Side chains at the interface of a minibinder and an expansin-like domain

A tryptophan on one strand of the target offers its broad indole ring as a packing surface and its ring NH as a hydrogen bond donor. The target is an expansin-like CBD domain-containing protein from Dikarya, and the binder is a 66-residue minibinder. All structures and outcomes here are computed predictions, with no binding measurements behind them.

Target sequence: MSTLRVTNNTAQDIYVSVTATGGDFDKGGNENWFTLKANGGSDTWGSRTQWQVIRFTRSQTPGALVETILGVPGSTVNIY

Starting binder: GDDPDPSDDDHSPAALRRKILFDEQSLDHLARDADAAGMSESDYRLLADYLQARIARNRKRLAAAQ

The two are predicted to dock like this:
């Protein structure tokens, strides 16, 4: 099973959604928003067999800037 | 983070607008950065086509919900 890992290296919680494109939805991937705790909070997204877009915000305020990073399955994306 | 989430079934106008916004931002970032990131043309096309199709589907749903 291919996975993506995202690690929060910032001093505040971040809120992350990873796309499940290319049929990964059908394999159980979901694009819900998850919290990564400050100072090294990390999680994995299973059912990722294709390149995906990692979307995240640095606050829960409505209208918060959504930042994006591209990720390949099997890698770790570090957010600073 | 792969807990089941029924949010894809939420077709309220607010939810649809949010989904469209996020997908449009993802597609824009992809168009700007895929080459520098080292994506092959086929990987780029797969991701881009998926996002474009989902945007179109959600725009249709949004029009029907208003």
């Amino acid at each position: 099973m291919s996975t993506l890992r995202v690690t929060n290296n910032t001093a505040q919680d971040i809120y992350v959604s990873v796309t499940a494109t290319g049929g990964d939805f059908d394999k159980g991937g979901n694009e819900n928003w998850f919290t990564l705790k400050a100072n090294g909070g990390s999680d994995t997204w299973g059912s990722r067999t294709q390149w995906q877009v990692i979307r995240f915000t640095r606050s829960q305020t409505p209208g918060a800037l959504v930042e994006t990073i591209l990720g390949v399955p099997g890698s770790t994306v570090n957010i600073y | 983070g792969d807990d089941p989430d029924p949010s894809d079934d939420d077709h309220s106008p607010a939810a649809l607008r949010r989904k469209i916004l996020f997908d449009e931002q993802s597609l824009d970032h992809l168009a700007r950065d895929a080459d520098a990131a080292g994506m092959s043309e086929s990987d780029y096309r797969l991701l881009a086509d998926y996002l474009q199709a989902r945007i179109a589907r959600n725009r249709k749903r949004l029009a029907a919900a208003q």

The binder's first helix initially lies across target Trp33, Val53, Val66, Thr68 and Leu70, while its second meets target Thr21 and that strand tryptophan, Trp51. Each round mutates the binder and is compared with the reference, the best design so far.

1. Problem: What does isoleucine in place of Gln25 do in the first helix? Solution: It brings a large predicted gain and becomes part of the reference. Glutamine only grazes target Val66, whereas isoleucine packs against it. A branched hydrocarbon probably suits this nonpolar neighbour better than a polar amide does.

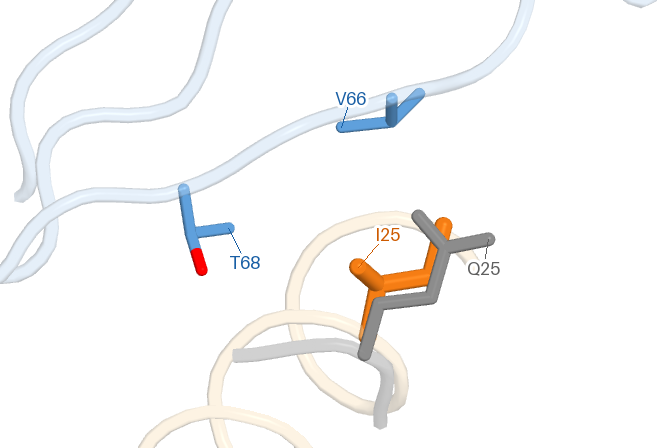
Isoleucine (orange) in place of Gln25 (gray), beside target Val66 and Thr68 (blue). Each close-up shows one of several predicted models, with close polar atoms joined by dashes; the description keeps to bonds found in a majority of the models.

2. Problem: How does asparagine in place of Asp2 fare in the opening loop? Solution: Predicted binding is unchanged, and the reference stays. Aspartate rests on target Trp45 and Gly46 and hydrogen bonds to the Gly46 backbone, while asparagine merely brushes target Thr35. The original contacts appear dispensable.

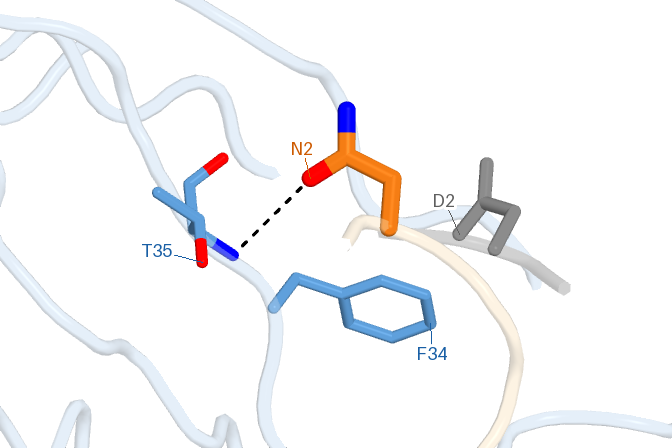
Asparagine in place of Asp2 near target Phe34 and Thr35, with the old binder overlaid on the new pose.

3. Problem: What follows from serine in place of Asp8 and glutamate in place of Asp33? Solution: The pair scores below the reference and is dropped. Loop position 8 gives up a faint contact with target Phe25. In the first helix, Asp33 packs against target Leu70, which glutamate hardly reaches. The longer side chain may fit poorly, but either mutation could be responsible.

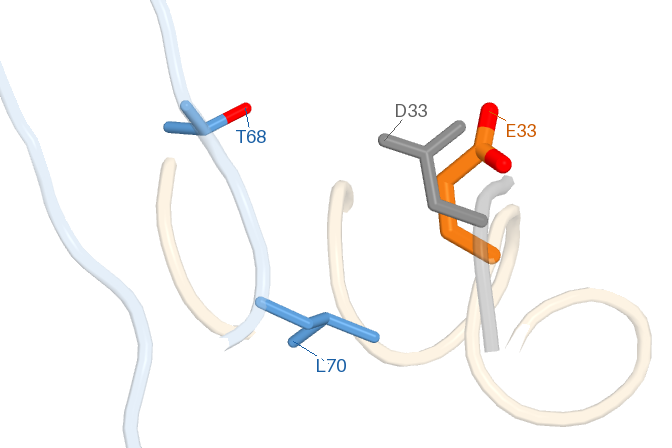
Glutamate in place of Asp33, with target Thr68 and Leu70.

4. Problem: What about glutamine in place of both Arg32 and Asp33? Solution: Predicted binding is reduced, so neither is kept. Position 32 loses its light touch on target Thr68, while Gln33 stays against target Leu70 and adds hydrogen bonds to Thr68. These contacts do not explain the loss. Rounds 3 and 4 both remove Asp33, which suggests that it matters without isolating it.

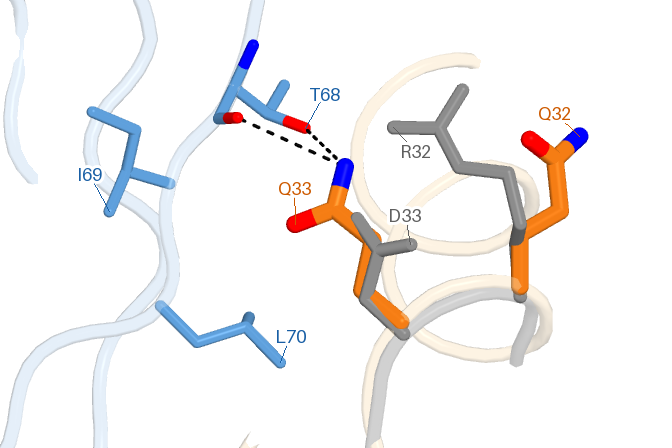
Glutamine in place of Arg32 and Asp33, beside target Thr68, Ile69 and Leu70.

5. Problem: How does the second helix take phenylalanine in place of Leu47? Solution: The result is a large predicted loss, and leucine stays. The ring keeps leucine's contacts with target Thr21, Trp51 and Gln52 and adds Val53. However, binder Leu30 and Ala37 leave target Leu70, and binder Asp43 loses its hydrogen bond to target Trp51. The extra bulk may wedge neighbouring surfaces apart.

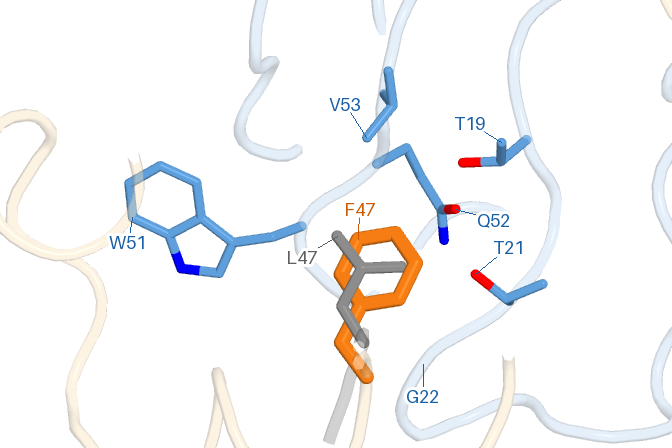
Phenylalanine in place of Leu47, among target Thr21, Trp51, Gln52 and Val53.

6. Problem: What happens with alanine in place of His29, in the first helix? Solution: It scores level with the reference and is not adopted. Alanine still packs against target Thr68 but cannot make histidine's hydrogen bond. Binder Arg32 now bonds to that threonine, perhaps compensating.

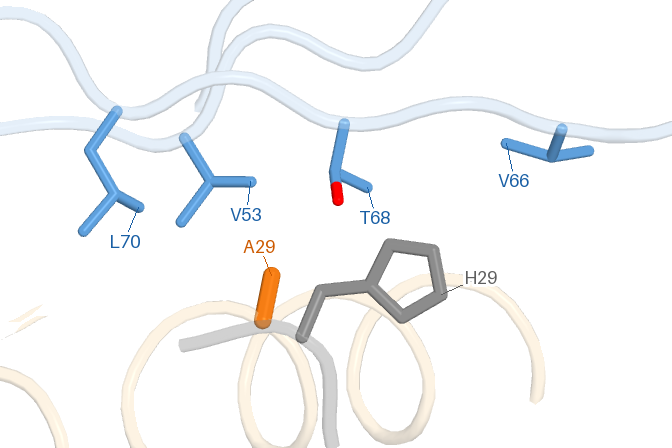
Alanine in place of His29, near target Val53, Val66, Thr68 and Leu70.

7. Problem: What is the effect of tyrosine in place of Ile25? Solution: The design scores far below the reference, which keeps isoleucine. Tyrosine retains the contact with target Val66, bonds to its backbone and reaches target Thr68, while binder His29 loses its hold on Thr68. Together with round 1, this suggests that position 25 suits a nonpolar side chain of moderate size.

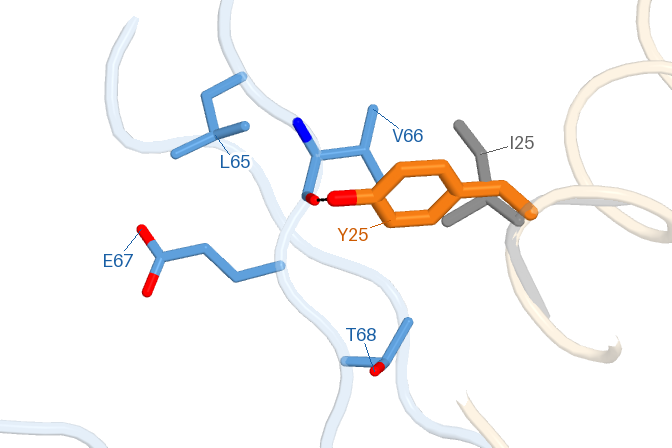
Tyrosine in place of Ile25, along target Leu65, Val66, Glu67 and Thr68.

8. Problem: What comes of phenylalanine in place of Asp5 together with methionine in place of Phe22? Solution: Predicted binding is improved, and both enter the reference. Loop residue Asp5 lies against target Asn32, whereas phenylalanine meets target Tyr15, Trp33 and Gln60. In the first helix, Met22 keeps the old ring's partners, target Trp33 and Val66. The pose shifts, bringing binder Pro4 onto target Pro62 and binder Asp8 to target Asn30 and Glu31. New nonpolar packing by the loop is a plausible cause, though the two mutations cannot be separated.

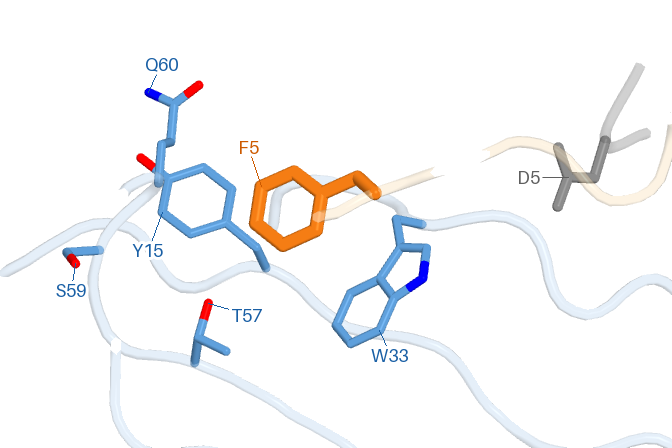
Phenylalanine in place of Asp5 by target Tyr15, Trp33 and Gln60, with the old binder overlaid on the new pose.

9. Problem: How does the loop respond to tyrosine in place of Ser7? Solution: There is a predicted loss, so serine remains. Tyrosine packs against target Asn32, which serine only skims, but binder Pro4 leaves target Pro62 and binder Phe5 leaves target Tyr15 and Trp33. The new contact seems to displace more useful ones.

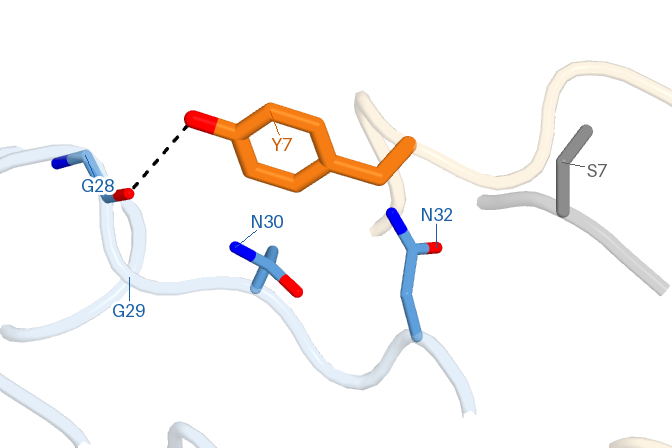
Tyrosine in place of Ser7 near target Asn30 and Asn32, with the old binder overlaid on the new pose.

10. Problem: What does tyrosine in place of Asp43 do in the second helix? Solution: Predicted binding is unchanged, and aspartate is retained. Both residues pack against target Trp51. Tyrosine exchanges the hydrogen bond to that side chain for bonds to its backbone and to target Gln50, apparently an even trade.

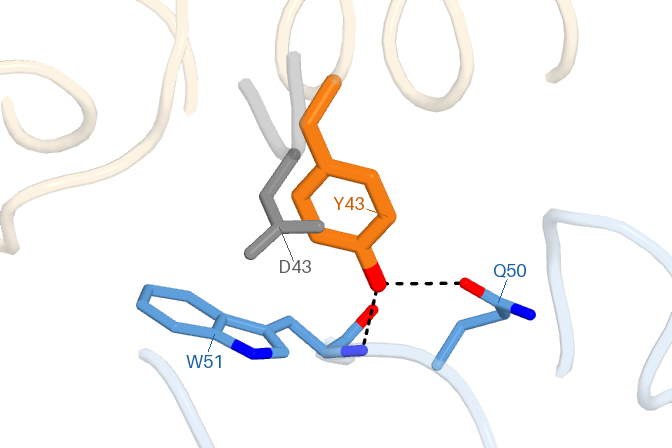
Tyrosine in place of Asp43, beside target Gln50 and Trp51.

11. Problem: How does phenylalanine in place of Asp8 compare? Solution: It scores about the same as the reference, which stands. Aspartate lies against target Asn30, Glu31 and Asn32 and bonds to the Glu31 backbone. Phenylalanine rests on target Phe25 and Asn30, and its own backbone keeps a bond to target Asn32. Aromatic packing may offset the lost polar contact.

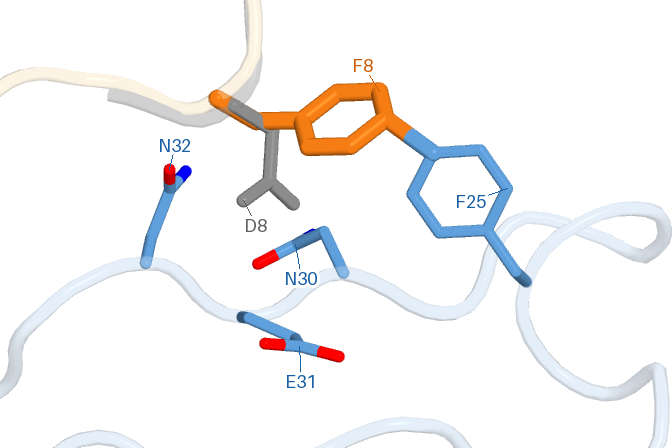
Phenylalanine in place of Asp8, with target Phe25, Asn30, Glu31 and Asn32.

12. Problem: What results from methionine in place of Phe5? Solution: There is no predicted gain or loss, and Phe5 stays. Methionine keeps target Trp33 but gives up target Tyr15 and Gln60. Since the poorer design of round 9 loses this contact with Trp33, covering the tryptophan may be the main job of position 5.

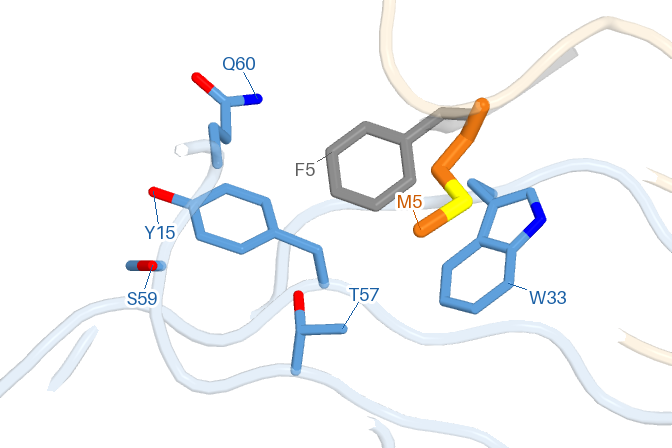
Methionine in place of Phe5, near target Tyr15, Trp33 and Gln60.

13. Problem: What about isoleucine in place of Asp43? Solution: The design scores level with the reference and is set aside. Isoleucine packs against target Trp51 but has no polar group to replace aspartate's hydrogen bond. Three quite different residues now fare alike here, suggesting that the bond is optional.

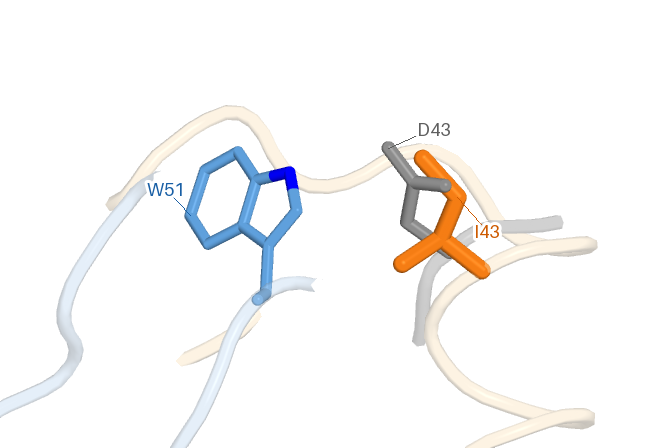
Isoleucine in place of Asp43, next to target Trp51.

14. Problem: What happens with histidine in place of Pro4 and tryptophan in place of Ser26? Solution: Predicted binding is greatly reduced, and both are discarded. In the reference, Pro4 lies against target Thr61 and Pro62, while Ser26, in the first helix, touches target Val53 and bonds to target Arg55. The variant cannot be placed reliably, so its contacts are unknown. Tryptophan may overfill serine's space, but histidine could also contribute.

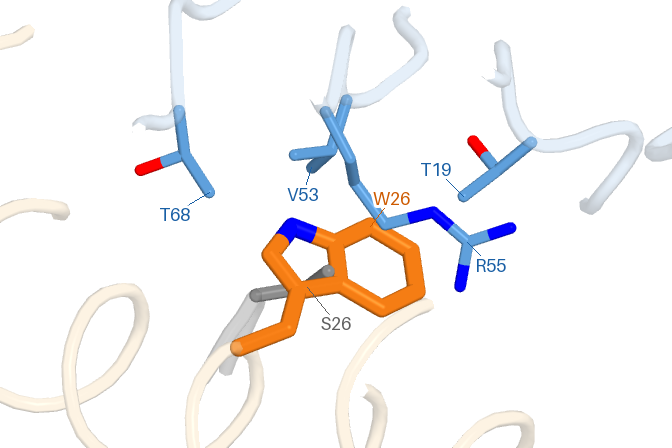
Tryptophan in place of Ser26, with target Thr19, Val53, Arg55 and Thr68.

15. Problem: How does tryptophan in place of Pro4 fare? Solution: Predicted binding holds steady, and the reference keeps proline. Packing moves from target Thr61 and Pro62 to Pro62 and Gly63. This loop position appears to have room for a large ring, which points tentatively to position 26 as the trouble in round 14.

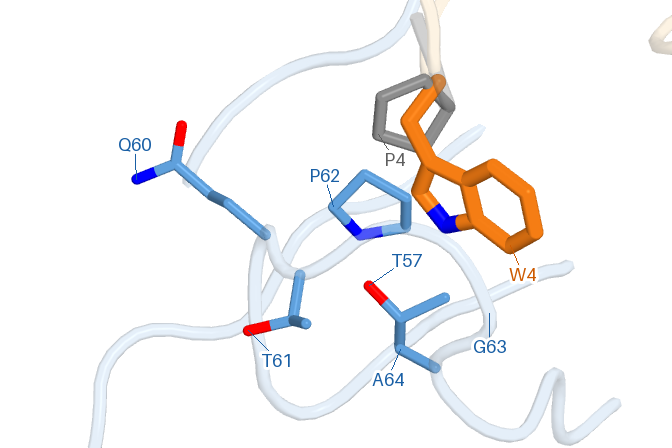
Tryptophan in place of Pro4, by target Thr61, Pro62 and Gly63.

16. Problem: What is the effect of isoleucine in place of Met22? Solution: Predicted binding is unchanged, so methionine carries on. Both side chains meet target Trp33, with isoleucine touching target Arg55 instead of Val66. Nonpolar cover for the tryptophan may matter more than exact shape.

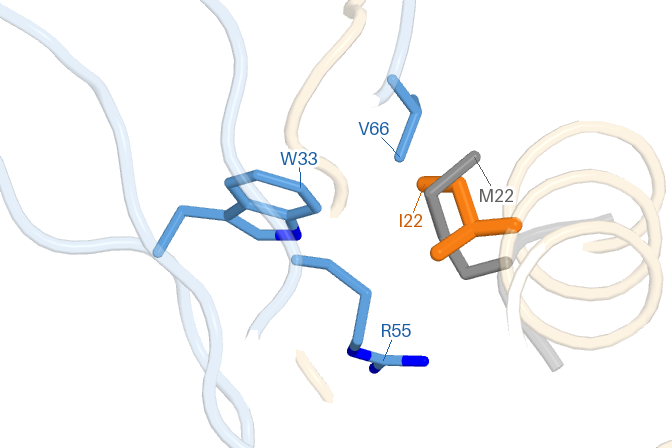
Isoleucine in place of Met22, among target Trp33, Arg55 and Val66.

17. Problem: What does phenylalanine in place of Met39 do in the loop between the helices? Solution: It scores below the reference and is not kept. Either residue packs against target Trp51, but binder Leu30 leaves target Leu70, binder Leu47 leaves target Gln52, and binder Asp43 loses its hydrogen bond. Round 13 tolerates the same losses, so they do not explain the result. A rigid ring may simply fit less well than flexible methionine.

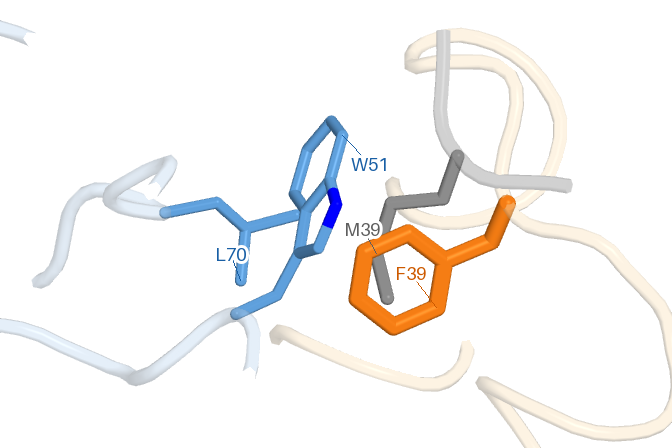
Phenylalanine in place of Met39, near target Trp51 and Leu70.

18. Problem: How does the first helix take phenylalanine in place of Ala37? Solution: The variant scores on a par with the reference, and alanine stays. The ring preserves the contact with target Trp51 and adds target Leu70. There seems to be space here, but no predicted reward for filling it.

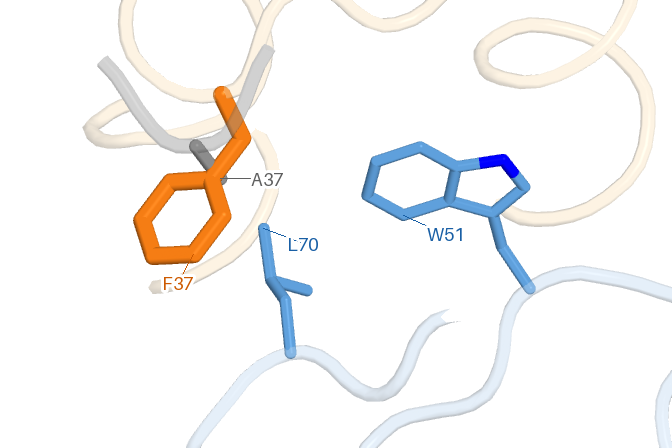
Phenylalanine in place of Ala37, beside target Trp51 and Leu70.

19. Problem: What follows from glycine in place of His29? Solution: It gives a predicted gain and joins the reference. Histidine bonds to target Thr68 and packs against Thr68 and Leu70, whereas glycine scarcely meets Thr68. Binder Arg32 now bonds to both the side chain and the backbone of that threonine. Glycine usually destabilizes a helix, but here it may allow a closer approach. Alanine in round 6 gives Arg32 only the side-chain bond, which fits this reading, although the reference differs between the two rounds.

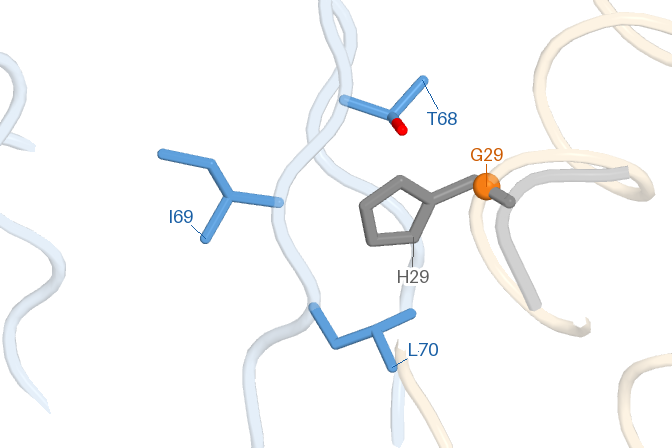
Glycine in place of His29, opposite target Thr68, Ile69 and Leu70.

The best design is the one from round 19, which scores far above the start. It carries phenylalanine in place of Asp5, methionine in place of Phe22, isoleucine in place of Gln25 and glycine in place of His29.

Final binder: GDDPFPSDDDHSPAALRRKILMDEISLDGLARDADAAGMSESDYRLLADYLQARIARNRKRLAAAQ

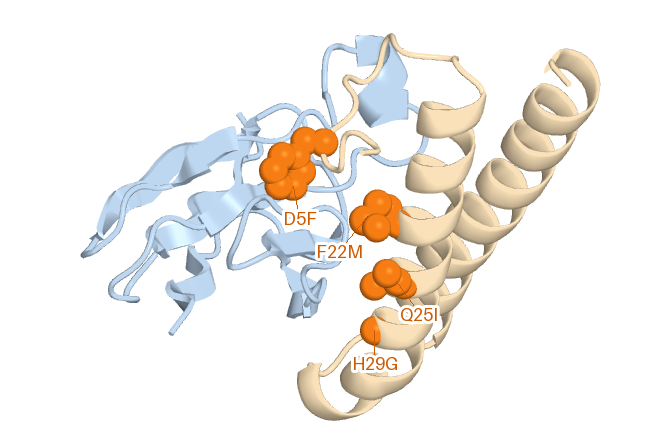
The final complex, with the target pale blue, the binder pale orange and the side chains that differ from the start as orange spheres.

What does this target want from a binder? The predictions most clearly favor medium-sized aliphatic side chains at two binder positions: isoleucine at 25 against target Val66, and leucine at 47 against target Trp51. They also favor methionine at 39 beside that tryptophan, and nonpolar residues at 5 and 22 around target Trp33, where more than one shape serves. Glycine is preferred at 29, with binder Arg32 bonding to target Thr68. Binder Ser26 and Asp33 look worth keeping, though only paired mutations test them. Salt bridges from binder Asp23 to target Arg55 and from binder Arg54 to target Glu31 appear in both the starting and final models but are untested.

The predictions leave latitude at binder positions 2, 4, 8, 37 and 43. They disfavor the aromatic rings tried at 25 and 47 most strongly, along with those at 7, 39 and probably 26. A larger side chain can add contacts of its own while costing its neighbours theirs, so the predictions favor fit across the whole interface over bulk at any one position.